Editing a minibinder against a DUF4174 domain-containing protein

The target was a DUF4174 domain-containing protein from Allomuricauda, possibly a single domain of it. Its binding site combined loops with a helical stretch near the C-terminus.

Target sequence: MKRFPVLMIFMFMLTSHAQEGMLKYRWKKRLVVLVSKDFNDSIPKVQLDLLDQEKERMKDRDMLVLRTSAKSEALGEFSISNNFEGVLLIGKDGGIKARYPFIVEPSKLFEIVDGMPMRKAEMRRKKGN

Starting minibinder, 66 residues: EDELEELEEDLMEYLEDFEDIEDPEDKSEFLKQLEDFYFFLKQNGASKEFLEKSYKILEKKMKQPW

Computed backbone of the complex, before any changes:
Amino acid sequence: MKRFPVLMIFMFMLTSHAQEGMLKYRWKKRLVVLVSKDFNDSIPKVQLDLLDQEKERMKDRDMLVLRTSAKSEALGEFSISNNFEGVLLIGKDGGIKARYPFIVEPSKLFEIVDGMPMRKAEMRRKKGN
Amino acid sequence: EDELEELEEDLMEYLEDFEDIEDPEDKSEFLKQLEDFYFFLKQNGASKEFLEKSYKILEKKMKQPW
Repeated sequence: MKRFPVLMIFMFMLTSHAQEGMLKYRWKKRLVVLVSKDFNDSIPKVQLDLLDQEKERMKDRDMLVLRTSAKSEALGEFSISNNFEGVLLIGKDGGIKARYPFIVEPSKLFEIVDGMPMRKAEMRRKKGN
Repeated sequence: EDELEELEEDLMEYLEDFEDIEDPEDKSEFLKQLEDFYFFLKQNGASKEFLEKSYKILEKKMKQPW
């Protein structure tokens, strides 16, 4: 407890940077974040191609693909390994819902999303269909 | 980025959708998410008029979750 100022400063700095990205998509989109050292490598390209082939099913679920560097300082400060390469599924509430190394089938991500109560509500509206 | 009005509309639609969820565990989880969404909008400058309207609906649902 006596170390509140140090923790608040660290959280504030991370929150400010993440809050800019989180505000842009928060409560609008689910994020499929690809983490890679080099997006010209064959493995992340295959992952991107699989997601692109499913773009209509992604759009139906408000899912947006984003790319980020594996060496991003923000990922390190969230205790994500510098060597992690894979996919993060982030809900509309901003929480990490799933984490997979490359390559994950898009249908696996859809199963997780379709189990969320918010997605179920959207599907009952028929507008999310 | 100024898309608060779109998000306000989305929250109202979700509050309406809440009535159609049958599973009690899903309703409880969804209600918690809608509360978080409300406070996100409050922290990000949603109008007082909207916040009063939406919270009144949200509070009513919290009293009758089953």

Binder helices 1 and 2 met the target's loops around W27, K28 and K92, and its helical stretch at nonpolar P117, M118 and A121, bordered by charged K120, E122, R124 and R125. All structures and outcomes here were computed, not measured, and experiments might disagree. Each trial edited the working design, the best binder so far, and was compared with it.

1. E13G, D17E, D20K and I21F together came out ahead in the prediction and were carried forward. Binder loop residue I21 had only grazed the target, whereas F21 lay against target P117, K120 and A121. The longer acid at position 17 moved its salt bridge from target R125 to R124. G13 gave up a bridge to R125, and K20 stayed against R124 without the earlier backbone hydrogen bond. The added packing may have outweighed these losses, but no edit was isolated.

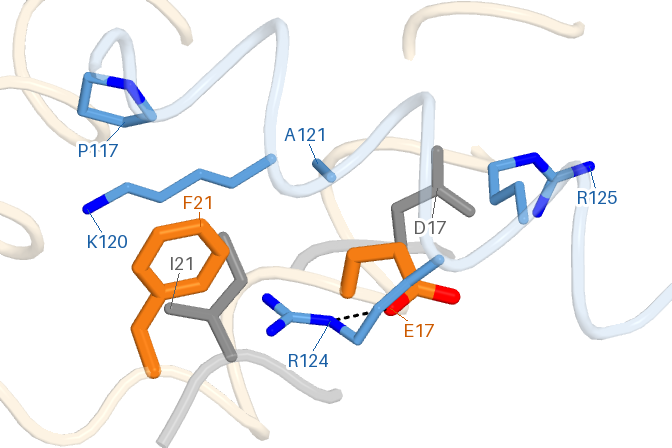
D17E and I21F beside target P117, K120, A121, R124 and R125, with old side chains gray, new ones orange and target residues blue. Only one of the repeated predictions is pictured each time, with dashes for its possible hydrogen bonds; the text follows the consensus of the predictions, so the two can differ.

2. A46S left predicted binding about the same and was not kept. Neither side chain at this binder loop position made lasting contact with the target.

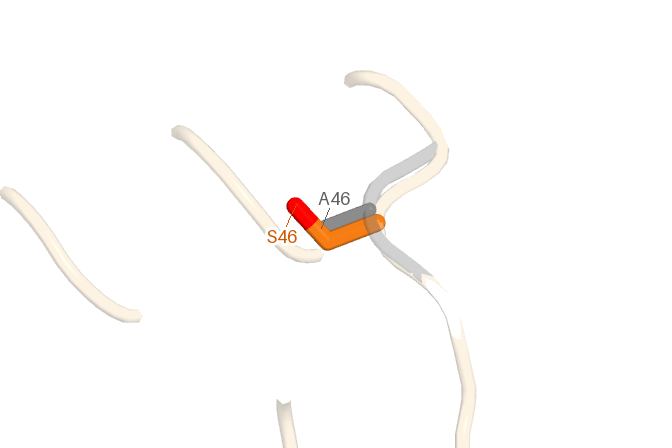
A46S, with no target residue near enough to draw.

3. With L7I, Y14H, F30Y and Q33W, predicted binding was far weaker, and the set was dropped. Binder Y14 had hydrogen-bonded to target K92 and E122, but the shorter histidine retained only packing against M118. I7 lost target W27, and W33 lost glutamine's hydrogen bond to target D93, while Y30 preserved its neighbors. The missing hydrogen bonds offered a plausible explanation, though the blame could not be divided.

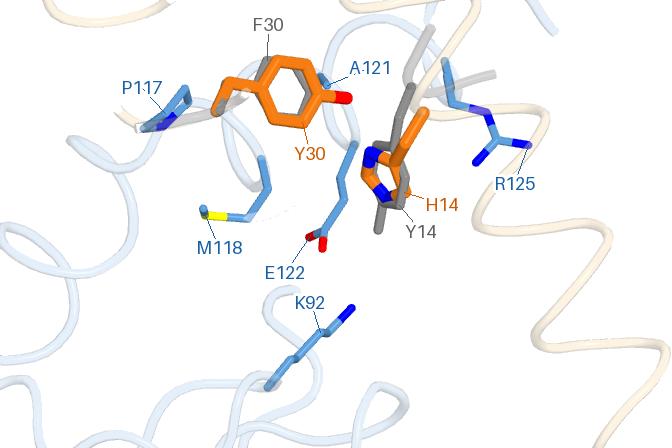
Y14H and F30Y near target K92, P117, M118, A121 and E122.

4. L7I, E17D, F37Q and P65A came out far behind in the prediction and were discarded. Q37 still touched target W27, but a polar amide probably suited that indole ring less than phenylalanine had. D17 bridged to target R125 instead of R124. Binder E3 also lost target K28, and Y14 its hydrogen bond to target K92. I7 kept its contacts this time, and position 65 remained outside the interface.

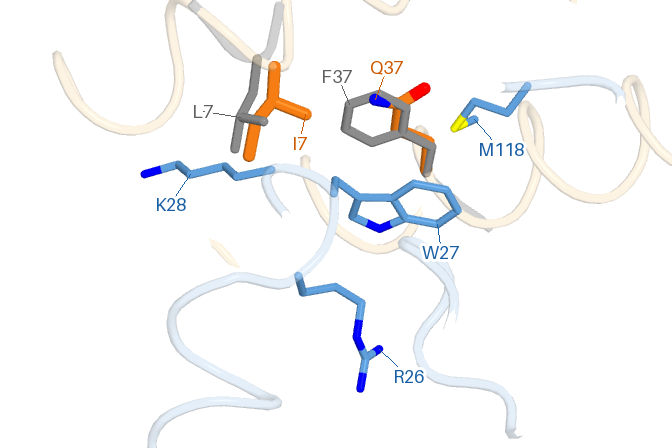
L7I and F37Q with target R26, W27, K28 and M118.

5. E17Y alone made the modelled interaction weaker, so glutamate stayed. Tyrosine rested against target A121 and R124 but, being neutral, could not replace the salt bridge. Binder K20 lost contact with R124, and F21 with target P117 and K120, suggesting that the bulky ring also disturbed its neighbors.

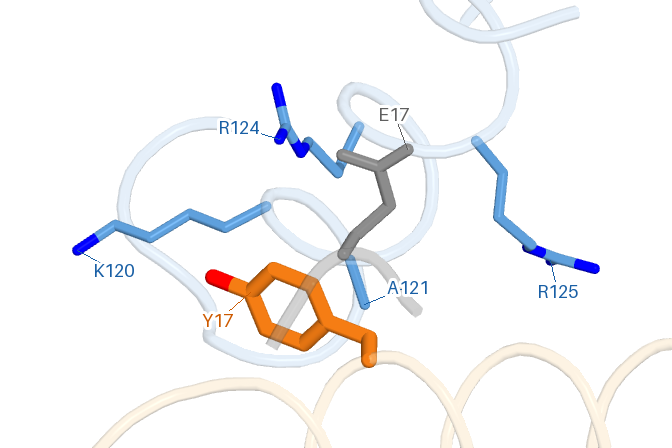
E17Y beside target K120, A121, R124 and R125.

6. F21Q came out about level in the prediction and was not adopted. Glutamine gave up packing against target K120 and A121 but hydrogen-bonded to the backbone of P117. One interaction may have compensated for the other, so an aromatic ring did not appear essential here.

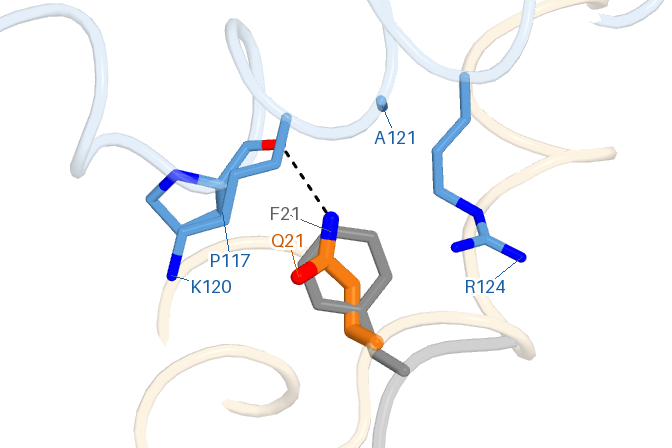
F21Q near target P117, K120, A121 and R124.

7. Predicted binding was weaker with Q33Y, which was set aside. In binder helix 2, glutamine had touched target W27 and hydrogen-bonded to D93. Tyrosine lost both interactions and bonded to target K97 instead, while binder Y14 lost its hydrogen bonds to target K92 and E122. The larger side chain seemed to cost more polar pairing than it supplied.

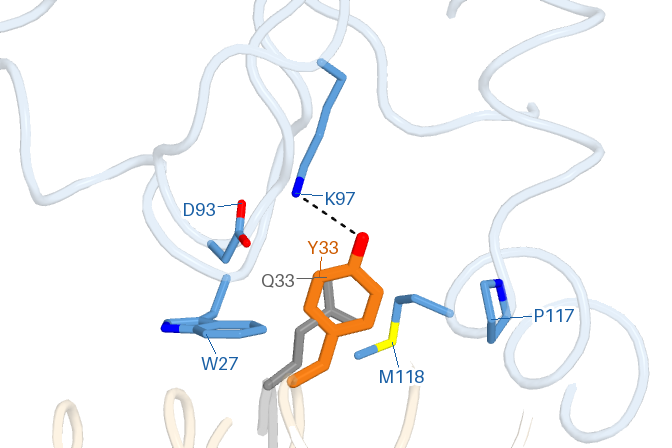
Q33Y among target W27, D93, K97 and M118.

8. L7M left the modelled interaction essentially unchanged, and leucine was retained. Methionine at this helix 1 position touched target K28 but no longer W27, suggesting that this particular contact with the ring was dispensable.

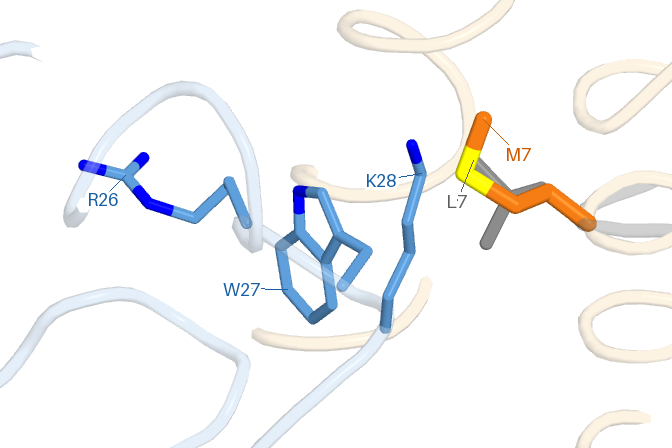
L7M beside target R26, W27 and K28.

9. E29K, F30M, Q33R and F37L, all in helix 2, came out behind in the prediction and were dropped. R33 formed a salt bridge with target D93 but also brought its positive charge near target K97. M30 lost target A121, while K29 and L37 kept their partners. Repulsion and reduced aromatic surface could each have offset the new bridge.

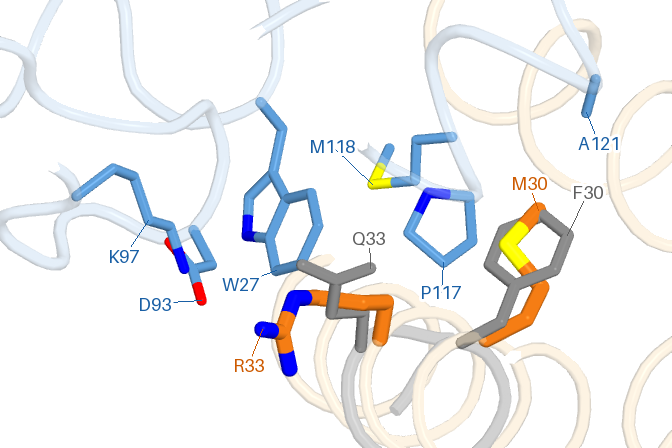
Q33R and F30M with target D93, K97, P117, M118 and A121.

10. After E3K, G13M, F37W and F40L, the modelled interaction got far weaker, and none was kept. Reversing the charge at position 3 removed the salt bridge to target K28. L40 no longer reached target W27, nor did binder D36. These losses apparently outweighed the new packing of M13 against target R125 and W37 against target M118.

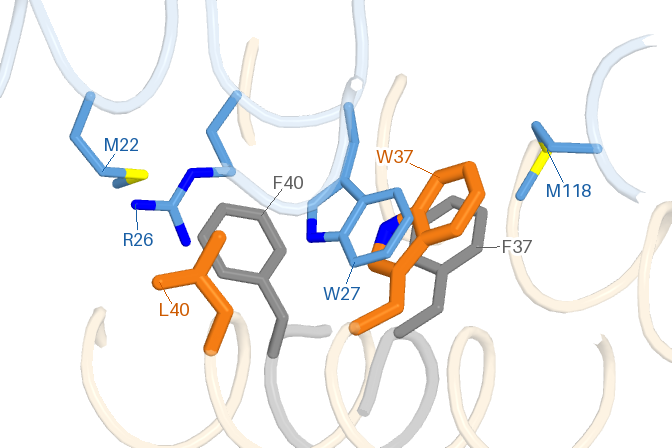
F40L and F37W near target M22, R26, W27 and M118.

11. With D2S, predicted binding was stronger, and the edit entered the working design. Neither residue at this N-terminal position touched the target consistently, so the contacts did not explain the gain.

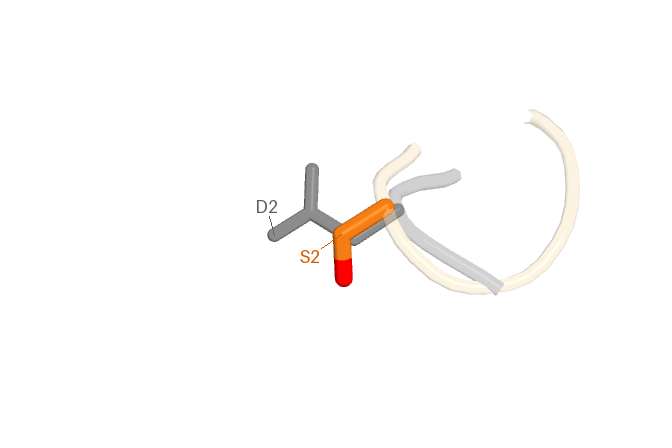
D2S, with no target residue within drawing range.

12. L7N, E29D, F30M and F40I made predicted binding far weaker and were discarded. The original residues had covered target R26, W27 and K28 as well as P117, M118 and A121. The variant could not be placed reliably, leaving its contacts unknown. Replacing a leucine and both rings may have eroded packing on the two patches at once.

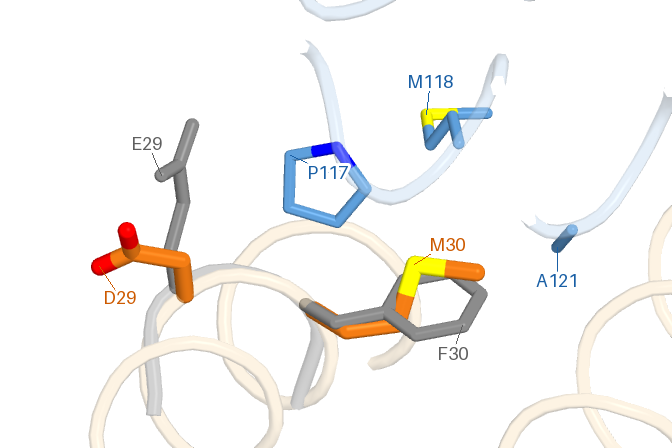
F30M and E29D, laid onto the earlier design's pose, beside target P117, M118 and A121.

13. L7V, G13Y, D26V and Q33F fell far behind in the prediction, leaving the working design unchanged. Nonpolar V26 and F33 could not keep the salt bridge to target K120 and the hydrogen bond to target D93, respectively. V7 lost target W27, and binder Y14 its bond to target K92. Y13 gained packing and a hydrogen bond to the backbone of target A121, apparently too little to compensate.

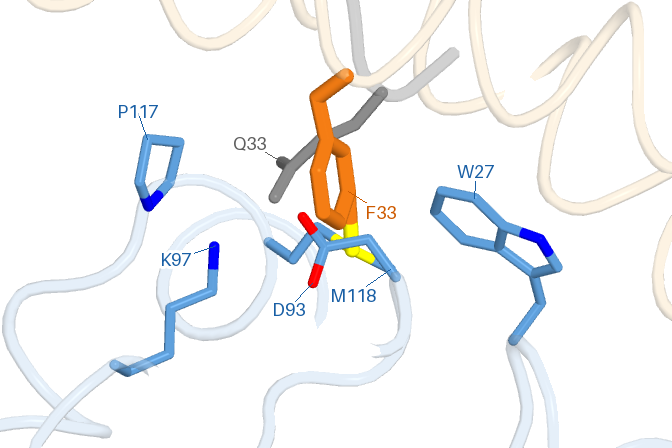
Q33F among target W27, D93, K97 and M118.

14. The modelled interaction got far weaker with Y14F, F21Y, F37Y and F40L, which were not carried forward. No dependable bound arrangement emerged. F14 lacked the hydroxyl suited to bonding with target K92 and E122, a possible cause, although the edits at positions 37 and 40, which had faced target W27, could also have mattered.

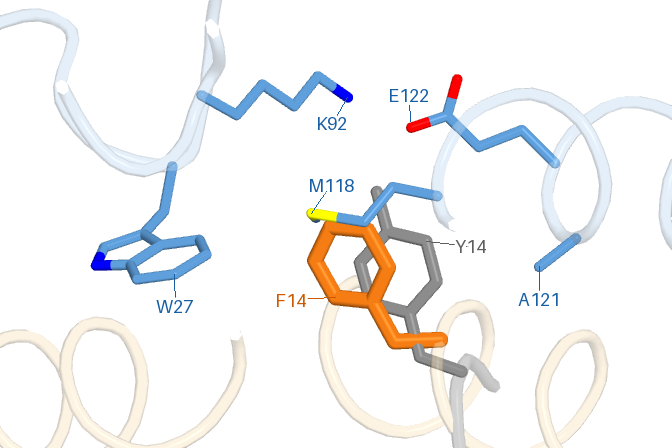
Y14F, laid onto the earlier design's pose, near target K92, M118, A121 and E122.

15. E1M, L4I, E16D and Y55K made the modelled interaction stronger and joined the working design. Shortening the acid at position 16 in helix 1 removed a salt bridge to target R125, and the other positions had no persistent target contact before or after. The contacts therefore did not account for the improvement.

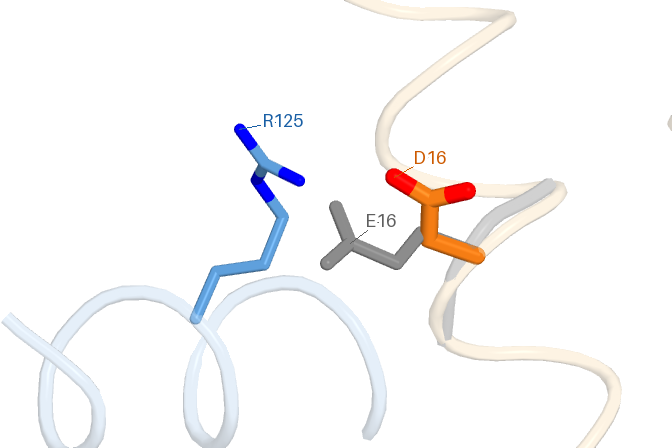
E16D with target R125.

16. G13S, E17N, F30N and D36E came out behind in the prediction and were dropped. Neutral N17 lost the bridge to target R124, and the smaller, polar N30 lost target M118 and A121. E36 kept target W27 but approached the like-charged D93. Any of these might have outweighed the new hydrogen bond from S13 to target R125.

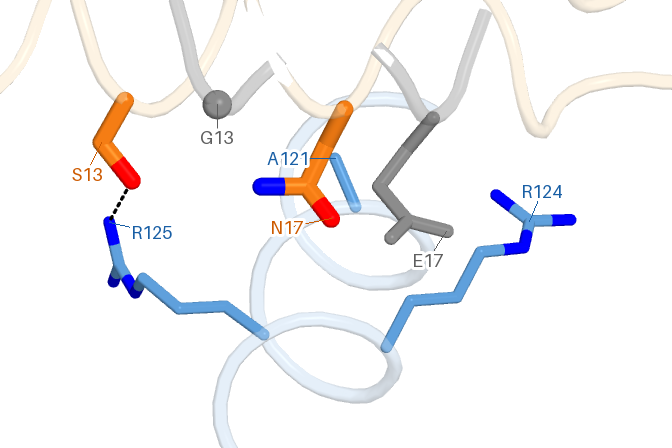
E17N and G13S beside target A121, R124 and R125.

The best design came from trial 15 and carried E1M, D2S, L4I, E13G, E16D, D17E, D20K, I21F and Y55K. It came out far ahead of the start in the prediction, with a confidently modelled interface.

Final sequence: MSEIEELEEDLMGYLDEFEKFEDPEDKSEFLKQLEDFYFFLKQNGASKEFLEKSKKILEKKMKQPW

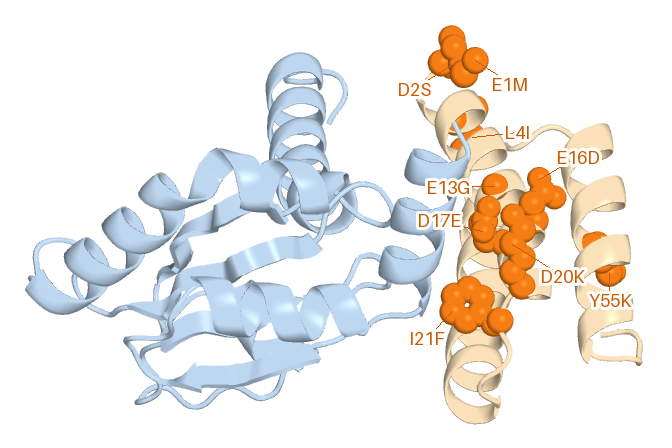
The whole final complex, with the target pale blue, the binder pale orange and side chains that differ from the start as orange spheres.

The predictions favored a binder that covered both nonpolar patches: L7, F37 and F40 around target W27, and F21 and F30 over the patch formed by target P117, M118 and A121. Methionine was tolerated at position 7 and glutamine at 21. Support for phenylalanine at 30, 37 and 40 came only from combined edits.

Around that packing, they favored matched polar partners: binder Y14 for target K92 and E122, Q33 for target D93, and the acids E3, E17 and D26 for target K28, R124 and K120, respectively. Of these, only E17 and Q33 were tested by single edits. Extra contacts with target R125 did not reliably help. The changes to avoid, by these predictions, were bulky replacements at binder position 33, removal of those acids or the Y14 hydroxyl, polar substitutes for F30 or F37, and like charges near target D93 or K97.